Minibinder design against SsrA-binding protein

The target was SsrA-binding protein from Alphaproteobacteria, which works with tmRNA to rescue stalled ribosomes.

Target sequence: MTGRVAENRRARHDYQIEETVEAGLILTGSEVKSLRSGRASIAESYASEENGNLVLINANIPIYPAARENHEPKRMRTLLMKAKERDKYLNMIRRDGYTLVPLSLYFNQKGVAKLSIGLAKGRKKHDKREASKQRDWDRQKHRLLKEH

The site centred on a largely hydrophobic patch that included the target's Leu25, Ile26, Leu80 and Val112, beside a short helix carrying Gly29 and Val32. Around it lay basic target residues, among them Lys33, Arg36, Arg68, Lys82, Arg86 and Lys110.

The starting design was a minibinder of 94 residues: MKVKDLEINGIKVKKFVYDEDFDMATLQLKKGKEQAVLQRDEDKEVYKLNVDDGIDVEDIIELFKKALKEKGLEYFIPDDFDEKILKEYEDYLE

Folding the sequences together gives this model.
């Protein structure tokens, strides 16, 4: 089953998207079930670098009430792409003033969650929002991993 | 032996998680800068496969089986386990 779960409808208005790339995500079972319920938000999310990886920050996947153990709804999530693509985009972010903008979250034909990400040159219009989210992210460095 | 101590051909386990509510197992591997992820769900379908060039898929399969055995989850290994993963890898390459 394919299907769009969340869309960042303002992204193409706020940014000039030059190209798009598809990434995978490492999700828990409760997150997968929650996404199939269709209640996720990527409107406030952004892509960033963490320890040489691309990560998705501030995407909201609500808890799945039937799960005994749930995820943190806004936890940081590692984005998966082939190493050459990952390194290319990390370099563009670091050196060339590019931004990776989450565009849509969906299930592909194999039932695998994917994120479409737009490559945009320049800054989004809410720079102060990024600084605030960086501060929140720094506080969350002490967050406990839900995985064992 | 713990799952985190498992290693084949320089490929080390970064993380192994079994989610019993969804019968989902996730294996994250590293070999230097190269990475691999294999995740299977309750229907024993490959949910996620991502493999950097320097990692053999056969080693991923073996490590996944070893991790399952160390956790007492051998029942999670169906007769067509290798075949399904290899098929998904062939599709991944295309």

From its strands, the binder laid Met24 against the target's Thr28 and Gly29, and Gln28, Val37, Lys48 and Asn50 against the hydrophobic patch, while Gln35 and Gln39 supplied hydrogen bonds. Its loop residue Phe22 rested against the short helix and a neighbouring target loop. Binder Glu42, Asp52, Glu88 and Asp91 formed salt bridges around the edge.

All structures and binding effects described here were computed predictions, not experimental findings. Each trial edited the running best, initially the starting design, and was compared with it. Edits always refer to binder positions.

In trial 1, the binder carried Gln28Ala + Tyr47Ser, and its predicted association with the target was disfavored relative to the running best. Gln28, on strand 2, had rested against the target's Ile26, whereas Tyr47, on strand 4, had no consistent partner. The variant could not be placed reliably on the target. Both edits removed bulk, which may have cost interface packing or support within the binder. Neither was kept.

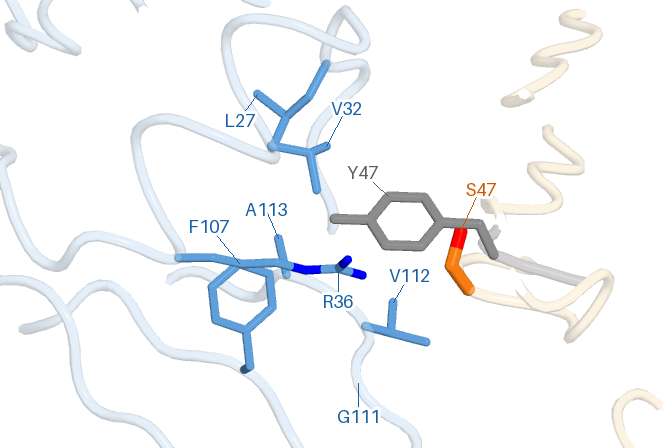
Tyr47Ser, with the old side chain in gray, the new one in orange and target residues, including Leu27, Phe107 and Val112, in blue. Only one of the repeated predictions is pictured each time, with dashes for its possible hydrogen bonds; the discussion ignores those that don't recur across predictions.

Following Asp21Glu + Lys44Tyr in trial 2, the target was expected to be bound better than by the running best. Both positions lay in loops. Asp21 had only leaned on the target's Arg68. The longer Glu21 formed a salt bridge with it, touched Ala67 and hydrogen-bonded to the target backbone at Arg68 and Glu69. Lys44 had made no lasting contact, but Tyr44 lay across the target's Val32, Lys33 and Arg36 and hydrogen-bonded to Lys33. Binder Met24 and Val46 also gained packing, while Glu42 lost its salt bridge to target Lys33. Either edit could have contributed, and both were carried forward.

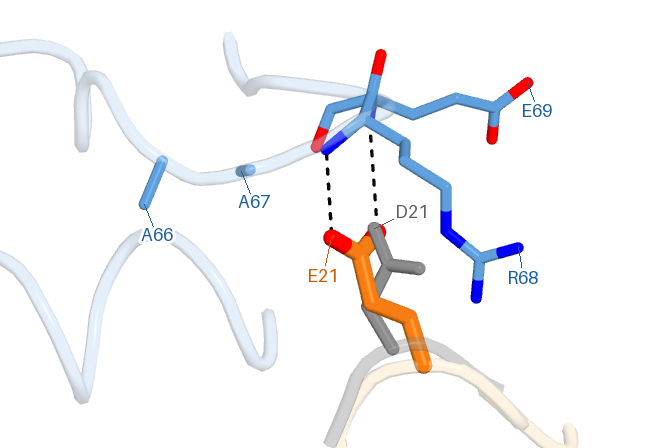
Asp21Glu beside the target's Ala66, Ala67, Arg68 and Glu69.

For Glu21Arg in trial 3, predicted binding was much lower. Glutamate had engaged both the side chain and the backbone of the target's Arg68, and with arginine no dependable complex emerged. A positive charge facing another arginine was a likely cause. Glu21 stayed.

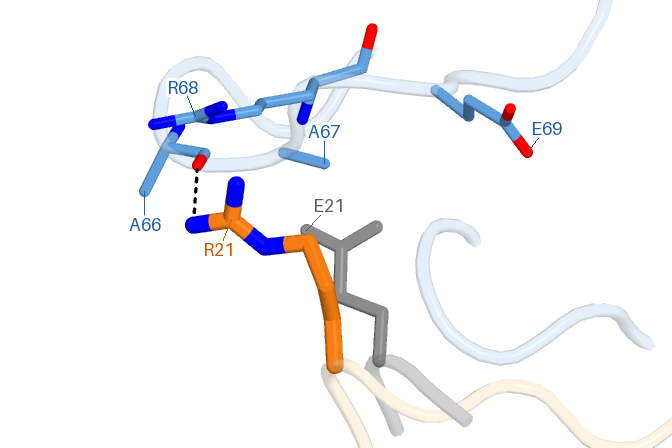
Glu21Arg with the target loop from Ala66 to Glu69.

After Glu45Asp in trial 4, modelled binding improved. The edit shortened a side chain on strand 4 and preserved its charge. Neither residue made persistent contact with the target, so the contacts did not explain the gain. Asp45 joined the running best.

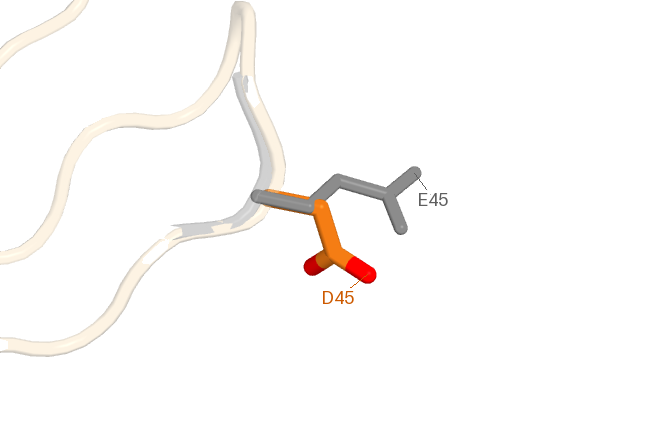
Glu45Asp, with no target residue near enough to be drawn.

In trial 5, the modelled complex suggested that Glu21Ser greatly loosened binding. Serine only grazed the target's Arg68, giving up glutamate's packing and its hydrogen bonds to the backbone of Arg68 and Glu69. A short, neutral hydroxyl side chain apparently could not stand in for the carboxylate, and the edit was dropped.

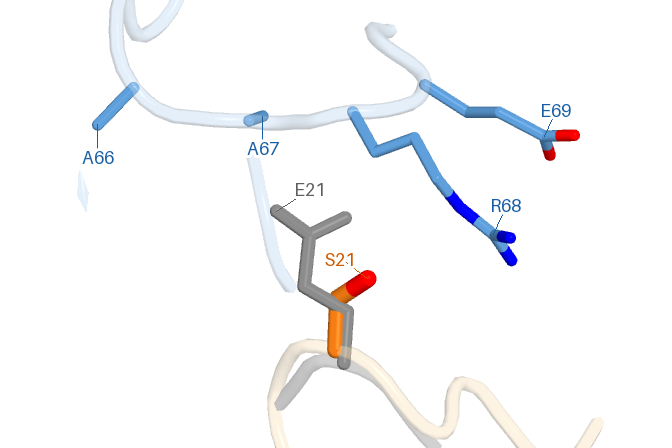
Glu21Ser near the target's Ala67, Arg68 and Glu69.

For the binder carrying Asn50Ile in trial 6, computed association was strongly disfavored. On strand 4, Asn50 had touched the target's Leu80 and hydrogen-bonded to the backbone of Met81. Isoleucine kept the Leu80 contact but had no polar group for the bond, and binder Tyr44 and Val46 lost contacts too. Even beside a leucine, pairing with the backbone seemed to matter more than added hydrophobicity. Asn50 was retained.

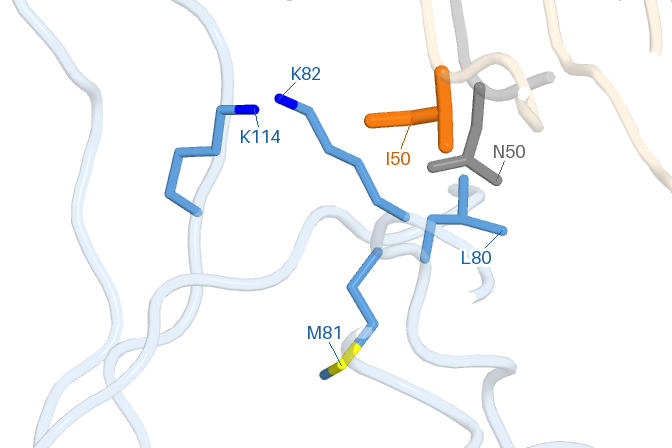
Asn50Ile with the target's Leu80, Met81, Lys82 and Lys114.

Following Tyr44Lys in trial 7, the target was predicted to be bound far worse than by the running best. Restoring lysine erased the contacts with the target's Val32, Lys33 and Arg36, and binder Val46 came away from target Gly111. This reversal isolated the value of Tyr44, which stayed. Its ring probably offered those side chains a broad surface, where lysine brought a repelling charge.

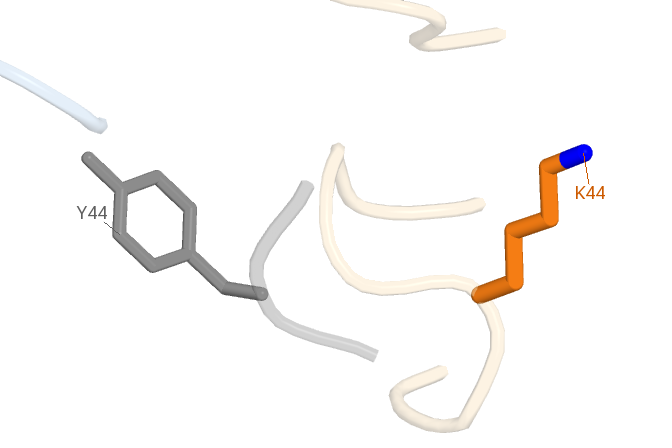
Tyr44Lys, with the old binder laid onto the new pose and no target residue close enough to show.

For Val37Ala + Glu88Lys in trial 8, computed binding was far lower. Val37, on strand 3, had contacted the target's Ile26 and Leu80, and Glu88, on helix 2, had paired with its Lys110. The variant's placement was too uncertain to assign new contacts. Reduced hydrophobic packing, charge repulsion or both may have been responsible, and the pair was discarded.

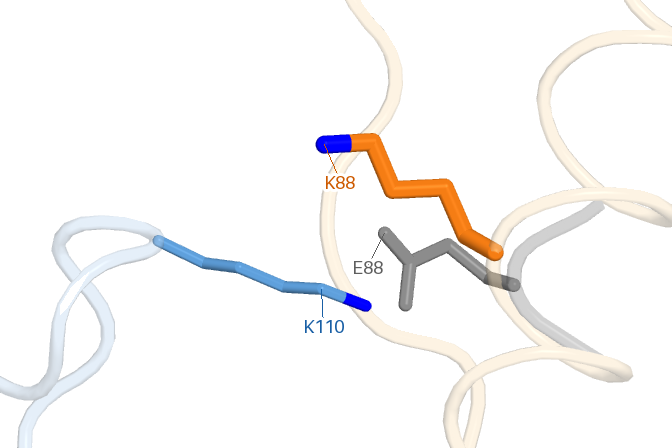
Glu88Lys near the target's Lys110, with the variant laid onto the earlier design's pose.

After Tyr92Phe in trial 9, predicted binding improved. This helix 2 residue kept both its packing against the target's Lys82 and the hydrogen bond to it, which came from the binder's backbone and needed no hydroxyl. The backbone of binder Leu93 now also bonded to Lys82, and binder Asn50 gained contact with target Met81. Removing the hydroxyl may have let the helix end settle more closely. Phe92 was carried forward.

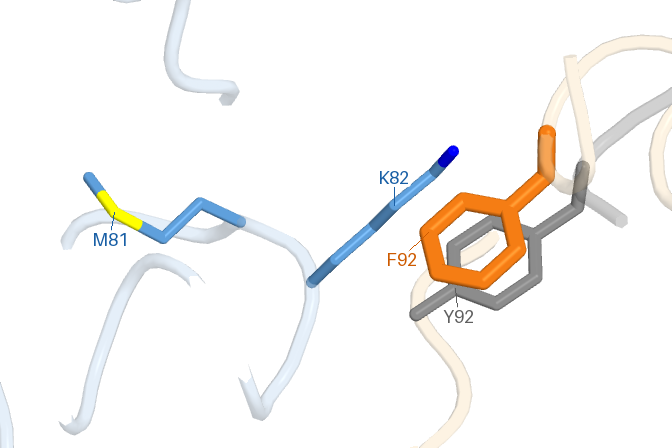
Tyr92Phe beside the target's Met81 and Lys82.

In trial 10, modelling suggested that Glu21Lys + Phe92Trp loosened binding considerably. Lys21 merely brushed the target's Ala66, Ala67 and Arg68, without glutamate's hydrogen bonds or salt bridge. Trp92 held on to target Lys82 and reached Met81, but the contacts just gained by binder Asn50 and Leu93 disappeared. The charge reversal was a plausible cause, although the larger ring could have contributed. Neither edit was kept.

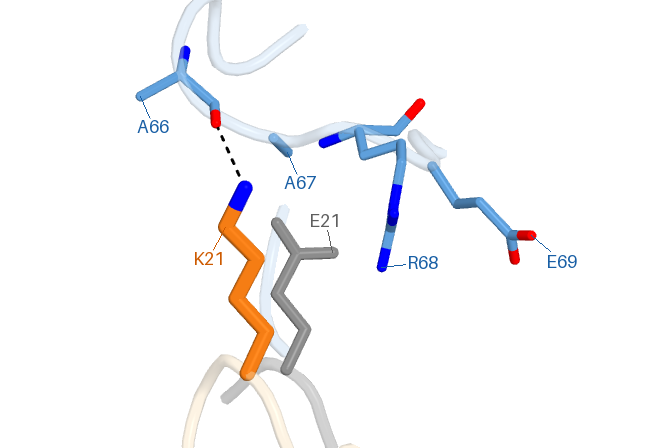
Glu21Lys with target residues Ala66 through Glu69.

With Glu21Asp in trial 11, predicted association was disfavored relative to the running best. Aspartate preserved the salt bridge to the target's Arg68 but lost the packing and backbone hydrogen bonds along that loop. Binder Val46 and Lys48 also lost some packing. The penalty was smaller than for serine or arginine, suggesting that negative charge helped and that glutamate's extra methylene supplied useful reach. Glu21 remained.

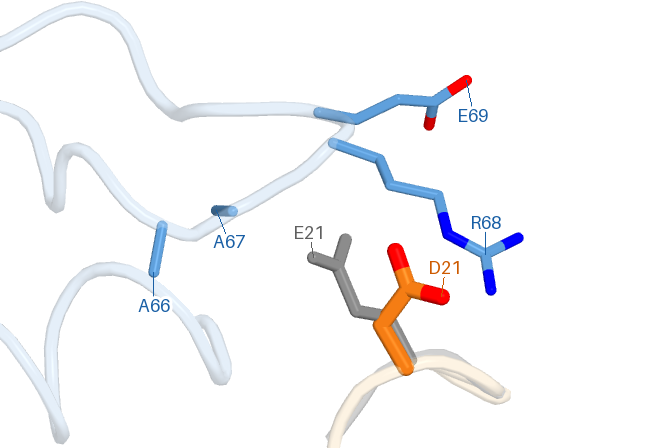
Glu21Asp alongside the target's Ala67, Arg68 and Glu69.

Following Gln35Tyr + Tyr47Leu in trial 12, the target was expected to be bound much worse. On strand 3, position 35 traded a hydrogen bond with the target's Asn53 for contact with Leu80, while position 47 only skimmed target Val112 before and after. The binder shifted, its Met24 and Tyr44 left target Val32, and Tyr44 lost its hydrogen bond to target Lys33. Either edit might have caused the movement, and both were set aside.

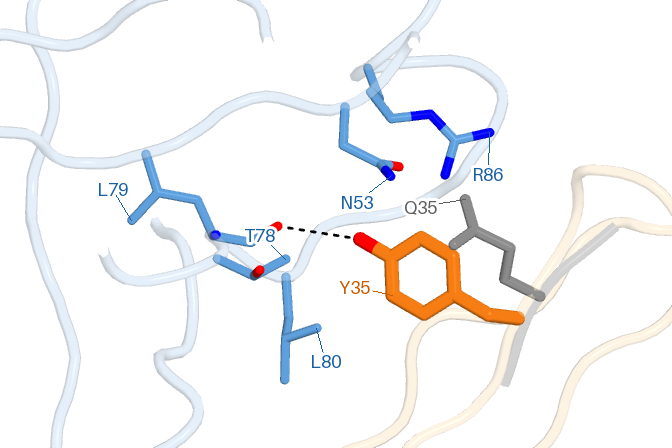
Gln35Tyr among target residues including Asn53, Leu80 and Arg86.

For Glu21Lys alone in trial 13, modelled binding was much lower. Lysine found a salt bridge with the target's Glu69, but gave up the Arg68 pairing and the backbone hydrogen bonds, and binder Lys48 lost its packing against target Leu25. The new charge pair apparently could not replace that network. The edit was thus costly even without Trp92, and it was rejected.

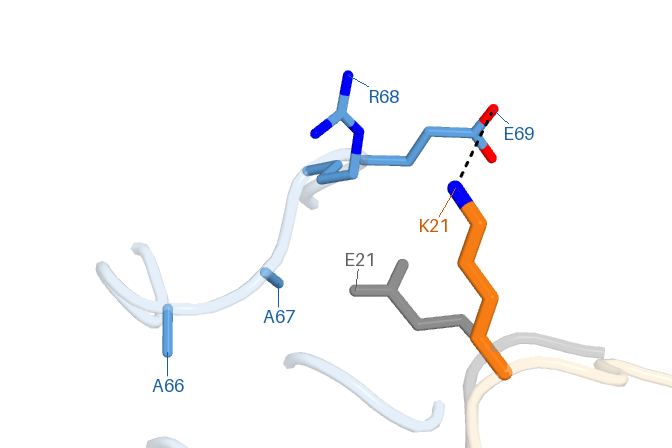
Glu21Lys next to the target's Ala66, Ala67, Arg68 and Glu69.

After Phe22Leu + Tyr44Val in trial 14, predicted binding was sharply reduced. Phe22 had nestled among the target's Gly29, Ser30, Lys33, Tyr64 and Ala67, while Tyr44 had covered its Val32, Lys33 and Arg36. Without the two rings, no trustworthy arrangement of the complex was found. Smaller aliphatic side chains probably covered this helix poorly, though the effect of Phe22Leu was not isolated. Both aromatics stayed.

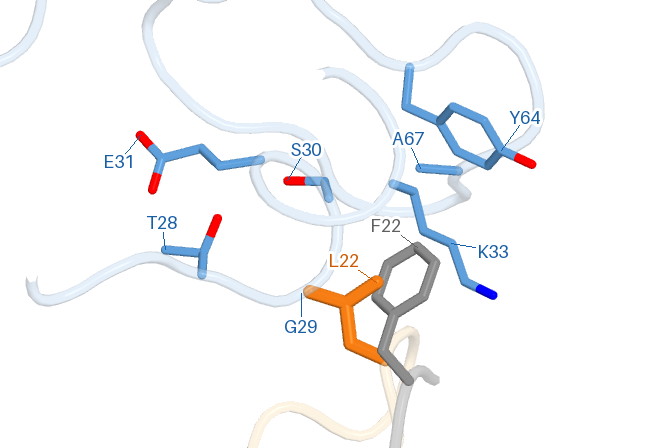
Phe22Leu, with the variant laid onto the earlier design's pose, near the target's Gly29, Ser30, Lys33, Tyr64 and Ala67.

In trial 15, the modelled complex suggested that Lys48Gln + Lys87Glu tightened binding. On strand 4, Gln48 preserved lysine's hydrogen bond to the backbone of target Leu25 and its contacts with Leu80 and Val112, though it no longer packed against Leu25. Position 87, on helix 2, had no regular target partner in either form. No added contact explained the gain, but both edits made the binder more negative, which may have suited this basic site. They were carried forward together.

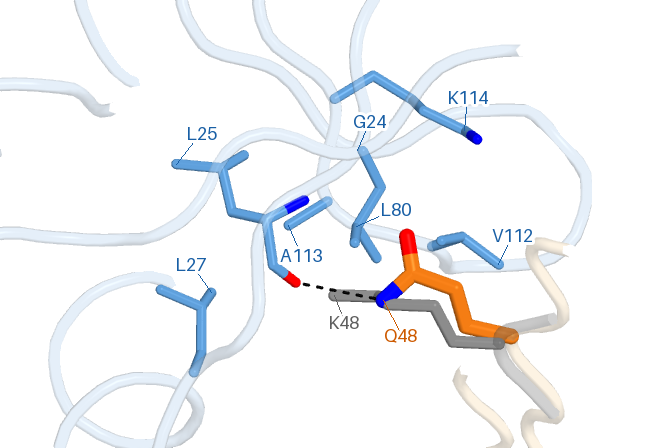
Lys48Gln with target residues including Leu25, Leu80, Val112 and Lys114.

For the binder carrying Gln48Arg in trial 16, computed association was heavily disfavored. Arginine still touched the target's Val112 but lost the Leu25 backbone bond and the Leu80 contact. Because lysine had made both, charge alone seemed an incomplete explanation, and the bulky guanidinium group may have fitted poorly. Gln48 was kept.

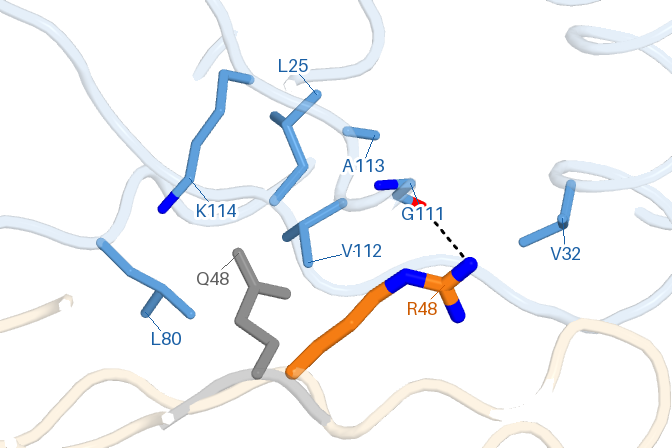
Gln48Arg near the target's Leu25, Leu80 and Val112.

Following Glu88Lys alone in trial 17, the target was predicted to be bound far worse than by the running best. The salt bridge to the target's Lys110 vanished, leaving only a glancing contact with its Val112. Replacing an attractive pair with like charges probably accounted for the loss, which occurred even with binder Val37 intact. Glu88 stayed.

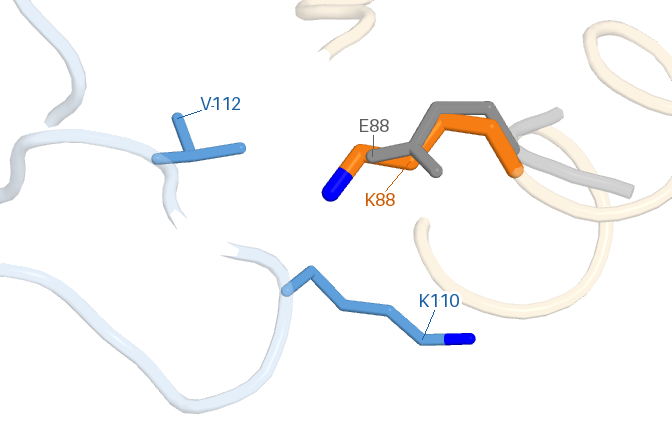
Glu88Lys with the target's Lys110 and Val112.

For Gln28Glu in trial 18, predicted binding was about steady. Both residues rested against the target's Ile26 from strand 2, suggesting that this contact depended more on their similar shape than on charge. The running best kept Gln28.

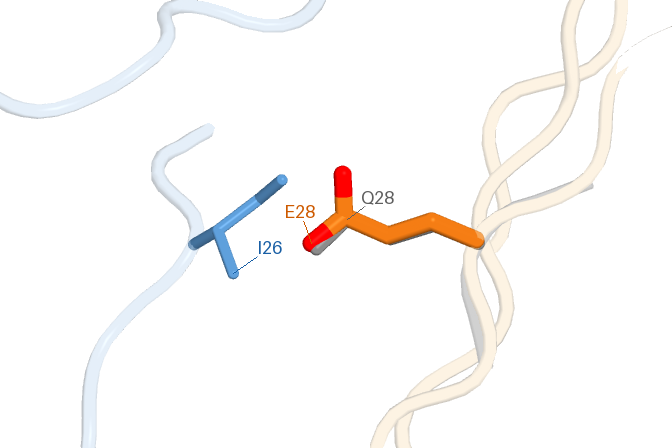
Gln28Glu beside the target's Ile26.

The overall best design came from trial 15 and carried Asp21Glu + Lys44Tyr + Glu45Asp + Lys48Gln + Lys87Glu + Tyr92Phe. It was predicted to bind far better than the starting design, and its interface was modelled with confidence.

Final sequence: MKVKDLEINGIKVKKFVYDEEFDMATLQLKKGKEQAVLQRDEDYDVYQLNVDDGIDVEDIIELFKKALKEKGLEYFIPDDFDEKILEEYEDFLE

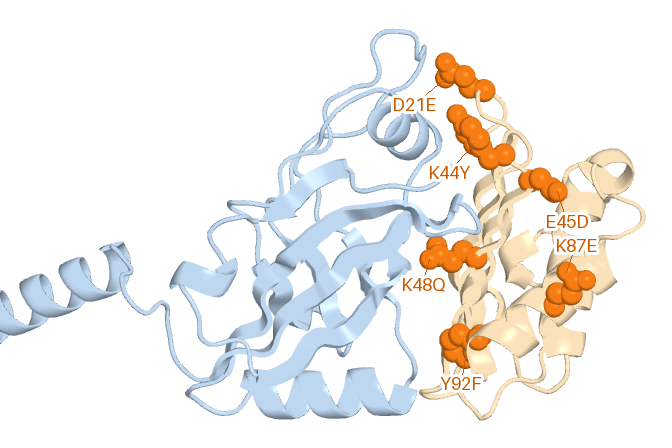
The whole final complex, with the target in pale blue, the binder in pale orange and the side chains that differ from the start as orange spheres.

Overall, the predictions favored a binder that combined close packing and hydrogen bonds to the target backbone with acidic residues around the edge. The clearest preference was for glutamate at binder position 21, which reached the backbone of the target's Arg68 and Glu69. Its salt bridge to Arg68 came and went, and was absent from the final model. Tyrosine was preferred to lysine at 44, against the target's Val32, Lys33 and Arg36, with binder Phe22 covering more of that helix. Phenylalanine was preferred to tyrosine at 92, beside target Lys82.

At the hydrophobic patch, the favored design used amides at binder positions 48 and 50, which packed against the target's Leu80 while bonding to its backbone at Leu25 and Met81. Binder Met24, Val37 and Val46 added nonpolar contact, and Gln35 and Gln39 added hydrogen bonds, though none of these was tested alone. An acid at 88 was favored opposite target Lys110, and binder Asp43, Asp52 and Asp91 paired with the target's Lys33, Arg86 and Lys110, respectively. The predictions argued against positive charge at binder positions 21, 44 and 88, shorter side chains at 21, arginine at 48, isoleucine at 50, and removing the rings at 22 and 44 together.